Engineer: The target is a DUF424 family protein from a Candidatus Woesearchaeota archaeon.

Target sequence: MNFIVAQKQGPHGIILIVTDKDLIGHLFSEGNKQLDLTKEFYHGEEKNKEQVKSILGQAQHLHVTGKHAVALGIEQNLIDPKRILWVQQVPHAEVVME

Starting nanobody, numbered sequentially: QVQLQESGGGLVQAGGSLRLSCAASGNISSINAMGWYRQAPGKERELVAGIKSDGSTKYADSVKGRFTISRDNAKNTVYLQMNSLKPEDTAVYYCAVSLSPFPSWEIGFEYWGQGTQVTVSS

Here is the predicted structure of the unmutated complex.
Amino acid sequence: MNFIVAQKQGPHGIILIVTDKDLIGHLFSEGNKQLDLTKEFYHGEEKNKEQVKSILGQAQHLHVTGKHAVALGIEQNLIDPKRILWVQQVPHAEVVME
Amino acid sequence: QVQLQESGGGLVQAGGSLRLSCAASGNISSINAMGWYRQAPGKERELVAGIKSDGSTKYADSVKGRFTISRDNAKNTVYLQMNSLKPEDTAVYYCAVSLSPFPSWEIGFEYWGQGTQVTVSS
């Protein structure tokens, strides 16, 4: 599975945004919940799993969206499974790293 | 999870005032931003006003000086005071909240109310 990865400079350091490639450009809405992946915030470069793993440690703020991106974050012990937002079976999580 | 209940919409004559309320319930200690969006027929939804937990606010240019957003933490409620209303303010108004640790006006909000109609007659 390939990801779309954006890297942005935030007030506390690097924001790394990792999204399952097939989700980019879609709006997900379910009941009172929404994930809007049409936003330019999510636009970035295509990277494979190993490329993403090599850069996760640089981030101070991580956005992961999609089953594979969130699973990678859990695999790396960065994501609390109890704090995942689910919209139309699409998981999303944010984490602030030290 | 967060539940949102809007109130205060209705019909008002131009020049009049309305106060919208949105009560939040559920895991409200993680709400880091609250705001109001509106959508008029045939138009895209737009941010009207927002307030973050750090006290910062944002207003659409079209409502500056007329609308005021405020938050009552004891009641877990956000308000939109709308003064000097114009027919152009007619829209469905939506309350929205974000649980993001770093909320941004650019990313949008994750939880939404069902909307309340505001109609301003000439």

Analyst: Every structure here is a computer model, and every binding outcome is a prediction rather than a measurement.

Engineer: Is p.Phe109Met, in the binder's CDR3 loop, neutral for binding?

Analyst: No, it's predicted to be beneficial, and this mutant becomes the parent sequence. Both the aromatic ring and the flexible methionine only graze target Gln34, so contacts don't explain the gain.

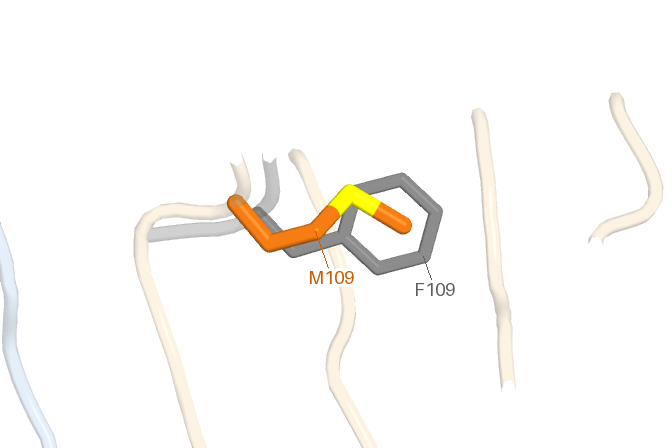
Position 109 in p.Phe109Met, with old side chains gray, new ones orange and target residues blue throughout, though none is near enough to appear here. Here and below, any dashes link polar atoms that lie close in one sampled model; only those that persist from model to model count as bonds in the text.

Engineer: Does combining p.Phe102Ser, p.Ile107Leu, p.Met109Ile and p.Glu110Leu tighten or loosen binding?

Analyst: It's predicted to loosen it greatly, and no reliable complex emerges. In the parent sequence, Phe102 rests against target His12, His61 and Val96, Ile107 against target Phe41, and Glu110 against target Leu85. Serine gives up much of that packing surface, but no single edit can be blamed.

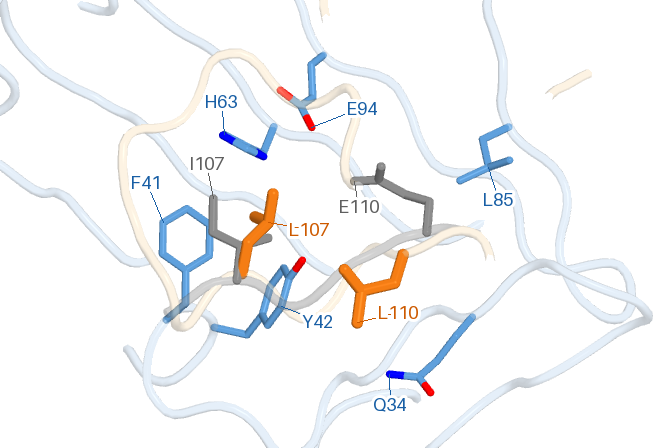
Edits p.Glu110Leu and p.Ile107Leu with target Gln34, Phe41, Leu85 and Glu94.

Engineer: Could p.Pro101Tyr boost binding?

Analyst: Yes, a boost is predicted, and we keep it. Proline lies against target Glu94 and Val96. Tyrosine retains those, reaches target His61 and adds a backbone hydrogen bond to Glu94. That may reflect its backbone NH, which proline lacks. Next door, binder Phe102 trades target Val96 for Ile15.

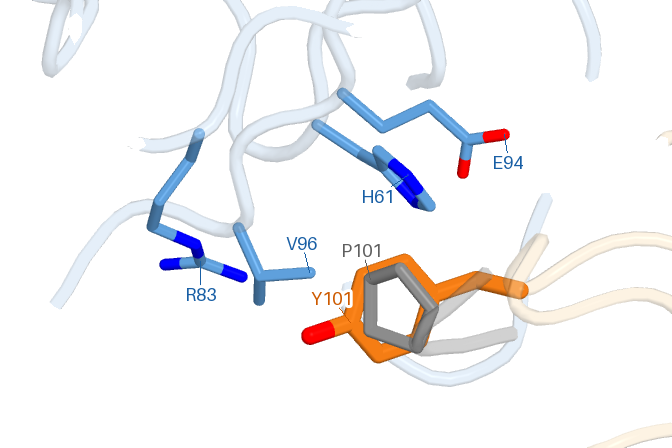
Edit p.Pro101Tyr with target His61, Arg83, Glu94 and Val96.

Engineer: Does p.Tyr111Arg impair binding?

Analyst: Yes, severely in the prediction, with no dependable binding position. Binder Tyr111 packs against target Lys33 and Leu85. Arginine removes the ring and could put a positive charge beside that lysine.

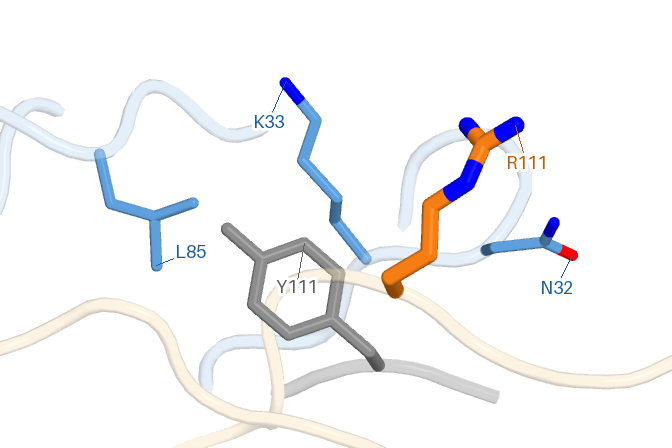
Edit p.Tyr111Arg with target Asn32, Lys33 and Leu85.

Engineer: Where does p.Phe102Val stand relative to the parent sequence?

Analyst: Far behind in predicted binding, and the model cannot place it with confidence. Binder Phe102 now nestles among target Ile15, His61, His63 and Glu94. Valine is also hydrophobic, but probably too short to span them.

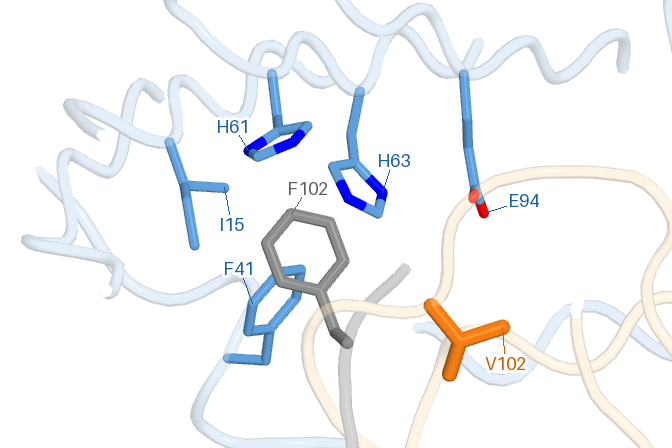
Edit p.Phe102Val with target Ile15, His61, His63 and Glu94.

Engineer: Before I order p.Tyr111Asn, does it hurt binding?

Analyst: Yes, predicted binding suffers badly, again without a reliable complex. Asparagine is uncharged, so repulsion can't explain both replacements. Losing the ring's broad contact with target Lys33 and Leu85 would fit both.

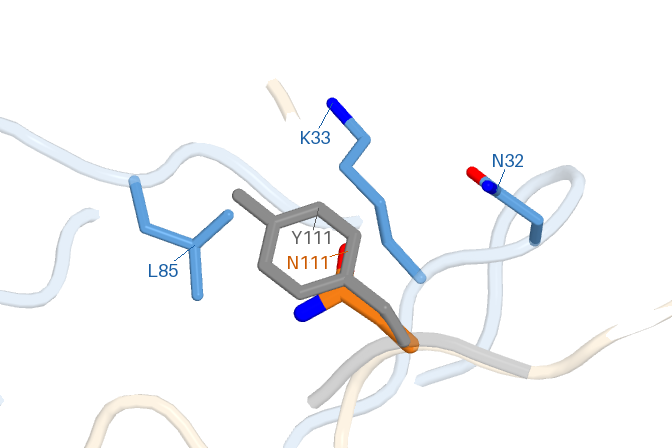
Edit p.Tyr111Asn, overlaid on the parent complex, with target Asn32, Lys33 and Leu85.

Engineer: Is p.Ile107Asn a neutral change?

Analyst: No, it's predicted to be detrimental. Both residues touch target Phe41, but a polar amide is presumably a poorer partner for that ring than isoleucine's hydrocarbon.

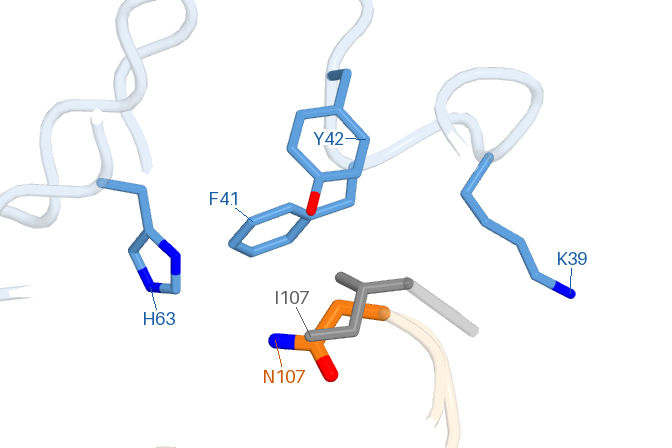
Edit p.Ile107Asn with target Lys39, Phe41 and Tyr42.

Engineer: Does the p.Tyr101Phe mutant bind more tightly or more loosely?

Analyst: Neither; it's expected to bind about as well, so Tyr101 stays. Phenylalanine loses target His61 but keeps the packing on Glu94 and Val96 and the backbone hydrogen bond. The hydroxyl seems dispensable here.

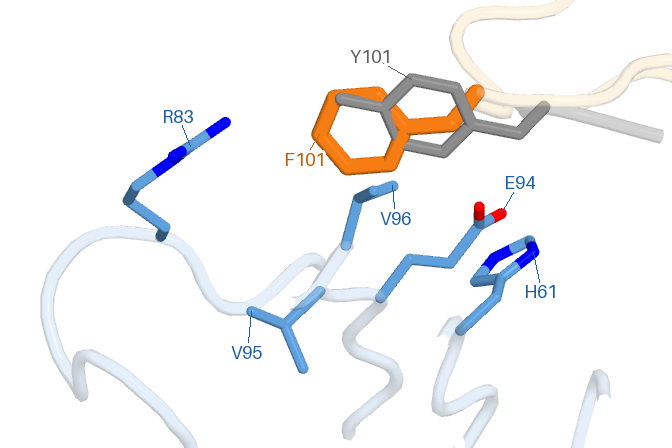
Edit p.Tyr101Phe with target His61, Glu94 and Val96.

Engineer: Could p.Glu110Gly strengthen binding?

Analyst: No, it likely weakens it. Glycine keeps the backbone pairing with target Gln34 and removes a negative charge near target Glu94. The neighboring binder residues even gain contacts with target Leu35, Asp36 and Tyr42. However, position 110 no longer covers target Leu85, and binder Tyr101 loses target Val96. Lost packing and a floppier backbone may outweigh the gains.

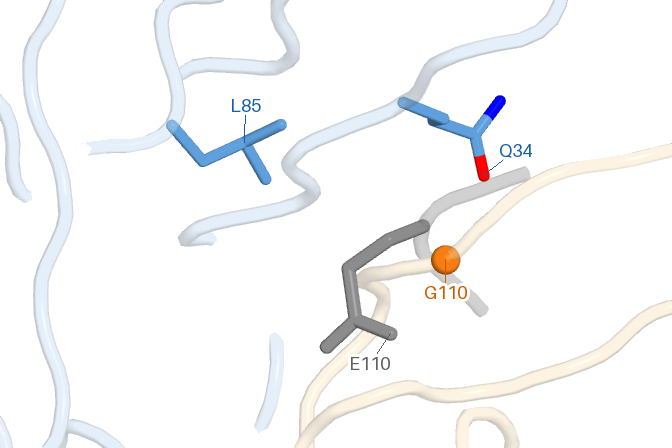
Edit p.Glu110Gly with target Gln34 and Leu85.

Engineer: Do p.Ser100Gln, p.Glu106Asp, p.Ile107Leu and p.Tyr111Arg together impair binding?

Analyst: Yes, the predicted loss is large, and the binder's placement is uncertain. Ser100, which hydrogen-bonds to target Glu94, is replaced along with Tyr111. Since p.Tyr111Arg is very damaging alone, we learn little about the other edits.

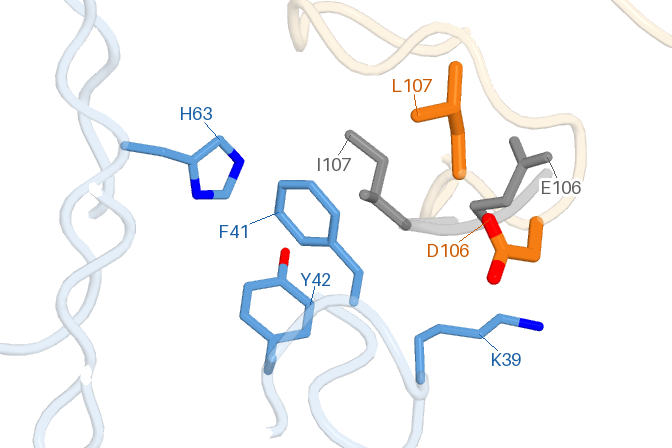
Edits p.Ile107Leu and p.Glu106Asp, overlaid on the parent complex, with target Lys39, Phe41 and Tyr42.

Engineer: Where does a mutant with p.Ser100Ala, p.Tyr101Phe, p.Phe102His and p.Glu110Tyr stand?

Analyst: Behind the parent sequence in predicted binding. Tyr110 keeps the Gln34 and Leu85 contacts, reaches target Leu35, and hydrogen-bonds to target His92 and Glu94. But Ala100 loses serine's bond to Glu94, and His102 touches target Ile15 and Phe41 while leaving His61, His63 and Glu94. The added contacts apparently don't compensate, though the effects can't be separated.

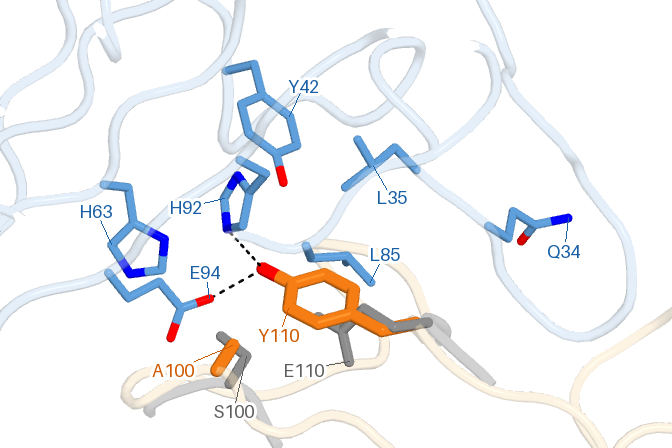
Edits p.Glu110Tyr and p.Ser100Ala with target Gln34, Leu85, His92 and Glu94.

Engineer: Would ordering p.Glu106Leu cost me any binding?

Analyst: Yes, a great deal by prediction, with no convincing complex. Binder Glu106 only brushes target Lys39 and Phe41, so direct contact explains little. Its negative charge may complement the lysine or help the loop hold its shape.

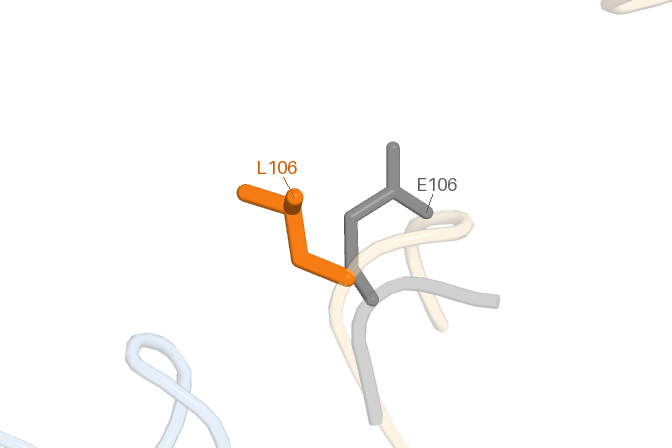
Edit p.Glu106Leu, with no target residue near enough to draw.

Engineer: Is p.Met109Tyr neutral?

Analyst: No, it's predicted to be strongly detrimental. Tyrosine, like methionine, hardly meets target Gln34, so the contacts offer no reason. Both aromatic residues fare worse than methionine here, perhaps because a rigid ring suits the loop poorly.

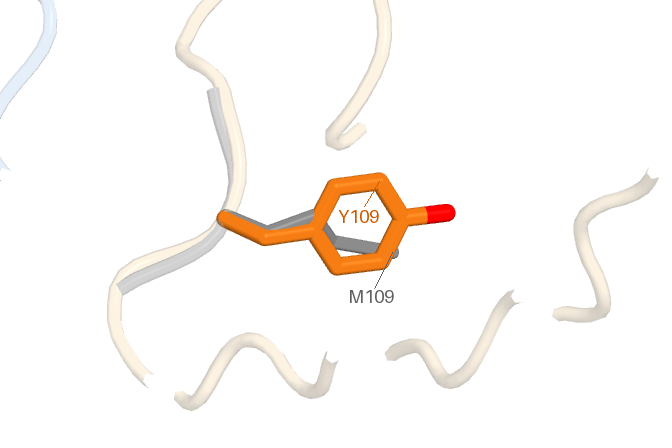
Edit p.Met109Tyr, with no target residue in drawing range.

Engineer: Does p.Ser100Ala alone bind more tightly or more loosely?

Analyst: Much more loosely, the model predicts, and it finds no trustworthy arrangement. Alanine lacks the hydroxyl that bonds to target Glu94, suggesting that this bond anchors the loop. The earlier mutant containing Ala100 did dock, possibly because its Tyr110 bonded to Glu94 instead.

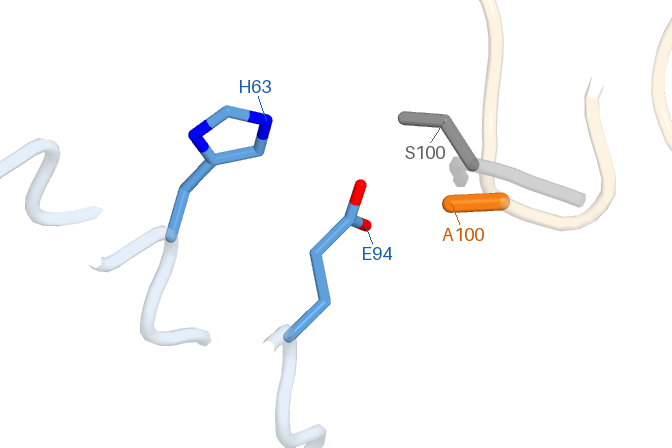
Edit p.Ser100Ala, overlaid on the parent complex, with target His63 and Glu94.

Engineer: Could p.Phe102Leu, p.Glu106Asn, p.Ile107Trp and p.Glu110Asp together boost binding?

Analyst: No, they likely reduce it sharply, leaving the docking unresolved. The binder loses the ring beside target Ile15 and the charge near target Lys39, adds bulk by target Phe41, and stays acidic at 110. Any of these could contribute.

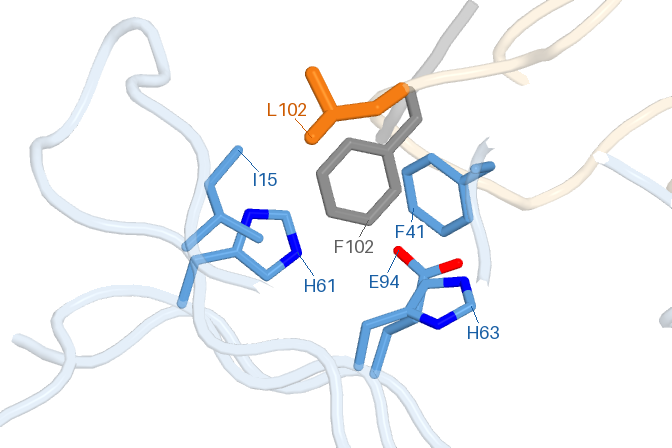
Edit p.Phe102Leu, overlaid on the parent complex, with target Ile15, His61, His63 and Glu94.

Engineer: Does p.Gly108Met impair binding?

Analyst: Yes, heavily in the prediction, with no credible bound position. Binder Gly108 only skims target Lys39. The loop may need glycine's backbone freedom here, or lack room for a side chain.

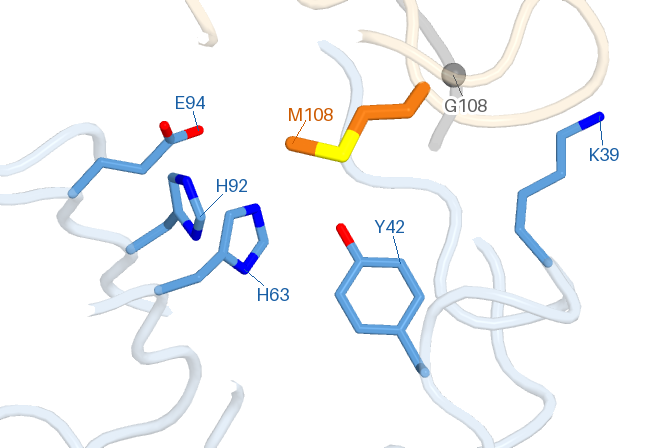
Edit p.Gly108Met, overlaid on the parent complex, with target Lys39, Tyr42 and His63.

Engineer: Where do p.Pro103Asp, p.Trp105Phe, p.Glu106Asp and p.Glu110His together stand?

Analyst: Far ahead in predicted binding, and all are kept. His110 preserves the backbone pairing with target Gln34 and the packing on Leu85, without a negative charge near target Glu94. Asp106 stays acidic near target Lys39, while Asp103 and Phe105 make no lasting target contact. Binder Ile107 gains a backbone hydrogen bond to target Tyr42, and Phe102 exchanges target His61 for Gly10. Relieving repulsion while retaining packing is a plausible explanation, but no edit is isolated.

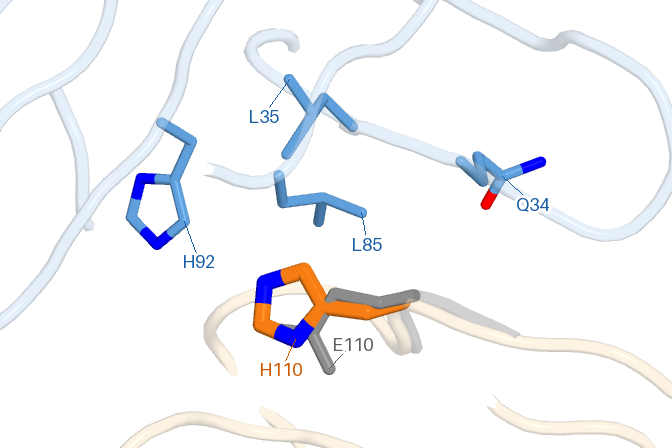
Edit p.Glu110His with target Gln34, Leu35, Leu85 and His92.

Engineer: Which design is best overall?

Analyst: That mutant, which also carries p.Phe109Met and p.Pro101Tyr. Its interface is confidently modeled, and its predicted binding is far better than the starting nanobody's.

Final sequence: QVQLQESGGGLVQAGGSLRLSCAASGNISSINAMGWYRQAPGKERELVAGIKSDGSTKYADSVKGRFTISRDNAKNTVYLQMNSLKPEDTAVYYCAVSLSYFDSFDIGMHYWGQGTQVTVSS

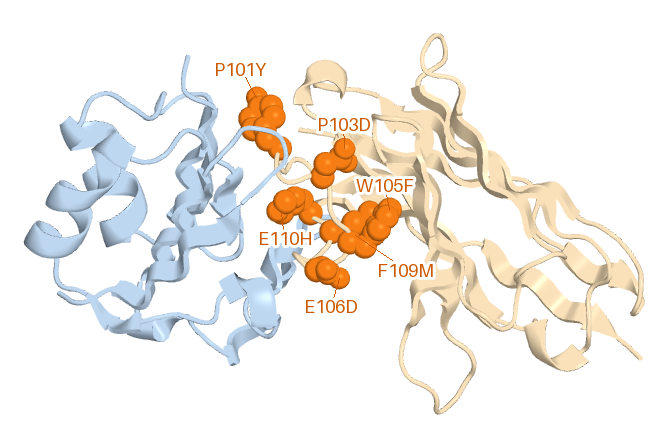
The final complex, with the target pale blue, the binder pale orange and side chains that differ from the start as orange spheres.

Engineer: What does this target want from a binder?

Analyst: The predictions favor an interface carried mainly by CDR3. They favor serine at 100 to hydrogen-bond with target Glu94, and an aromatic residue at 101 that packs on Val96 and bonds to Glu94 through its backbone. In the final model, Tyr101 also bonds to target Arg83.

Large hydrophobic contacts are preferred elsewhere: binder Phe102 against target Gly10, Ile15 and Phe41, Ile107 against Phe41, and Tyr111 against Asn32, Lys33 and Leu85. Position 110 appears to suit a non-acidic side chain that covers Leu85 while its backbone pairs with Gln34. Binder framework residues Val2 and Trp112 add backbone bonds to target Asn32, though neither is varied.

Even with little target contact, the models favor an acid at 106, glycine at 108 and methionine at 109. They argue against removing the hydroxyl at 100 or the rings at 102 and 111, and against leucine at 106, asparagine at 107, a bulky residue at 108, an aromatic at 109 or glycine at 110.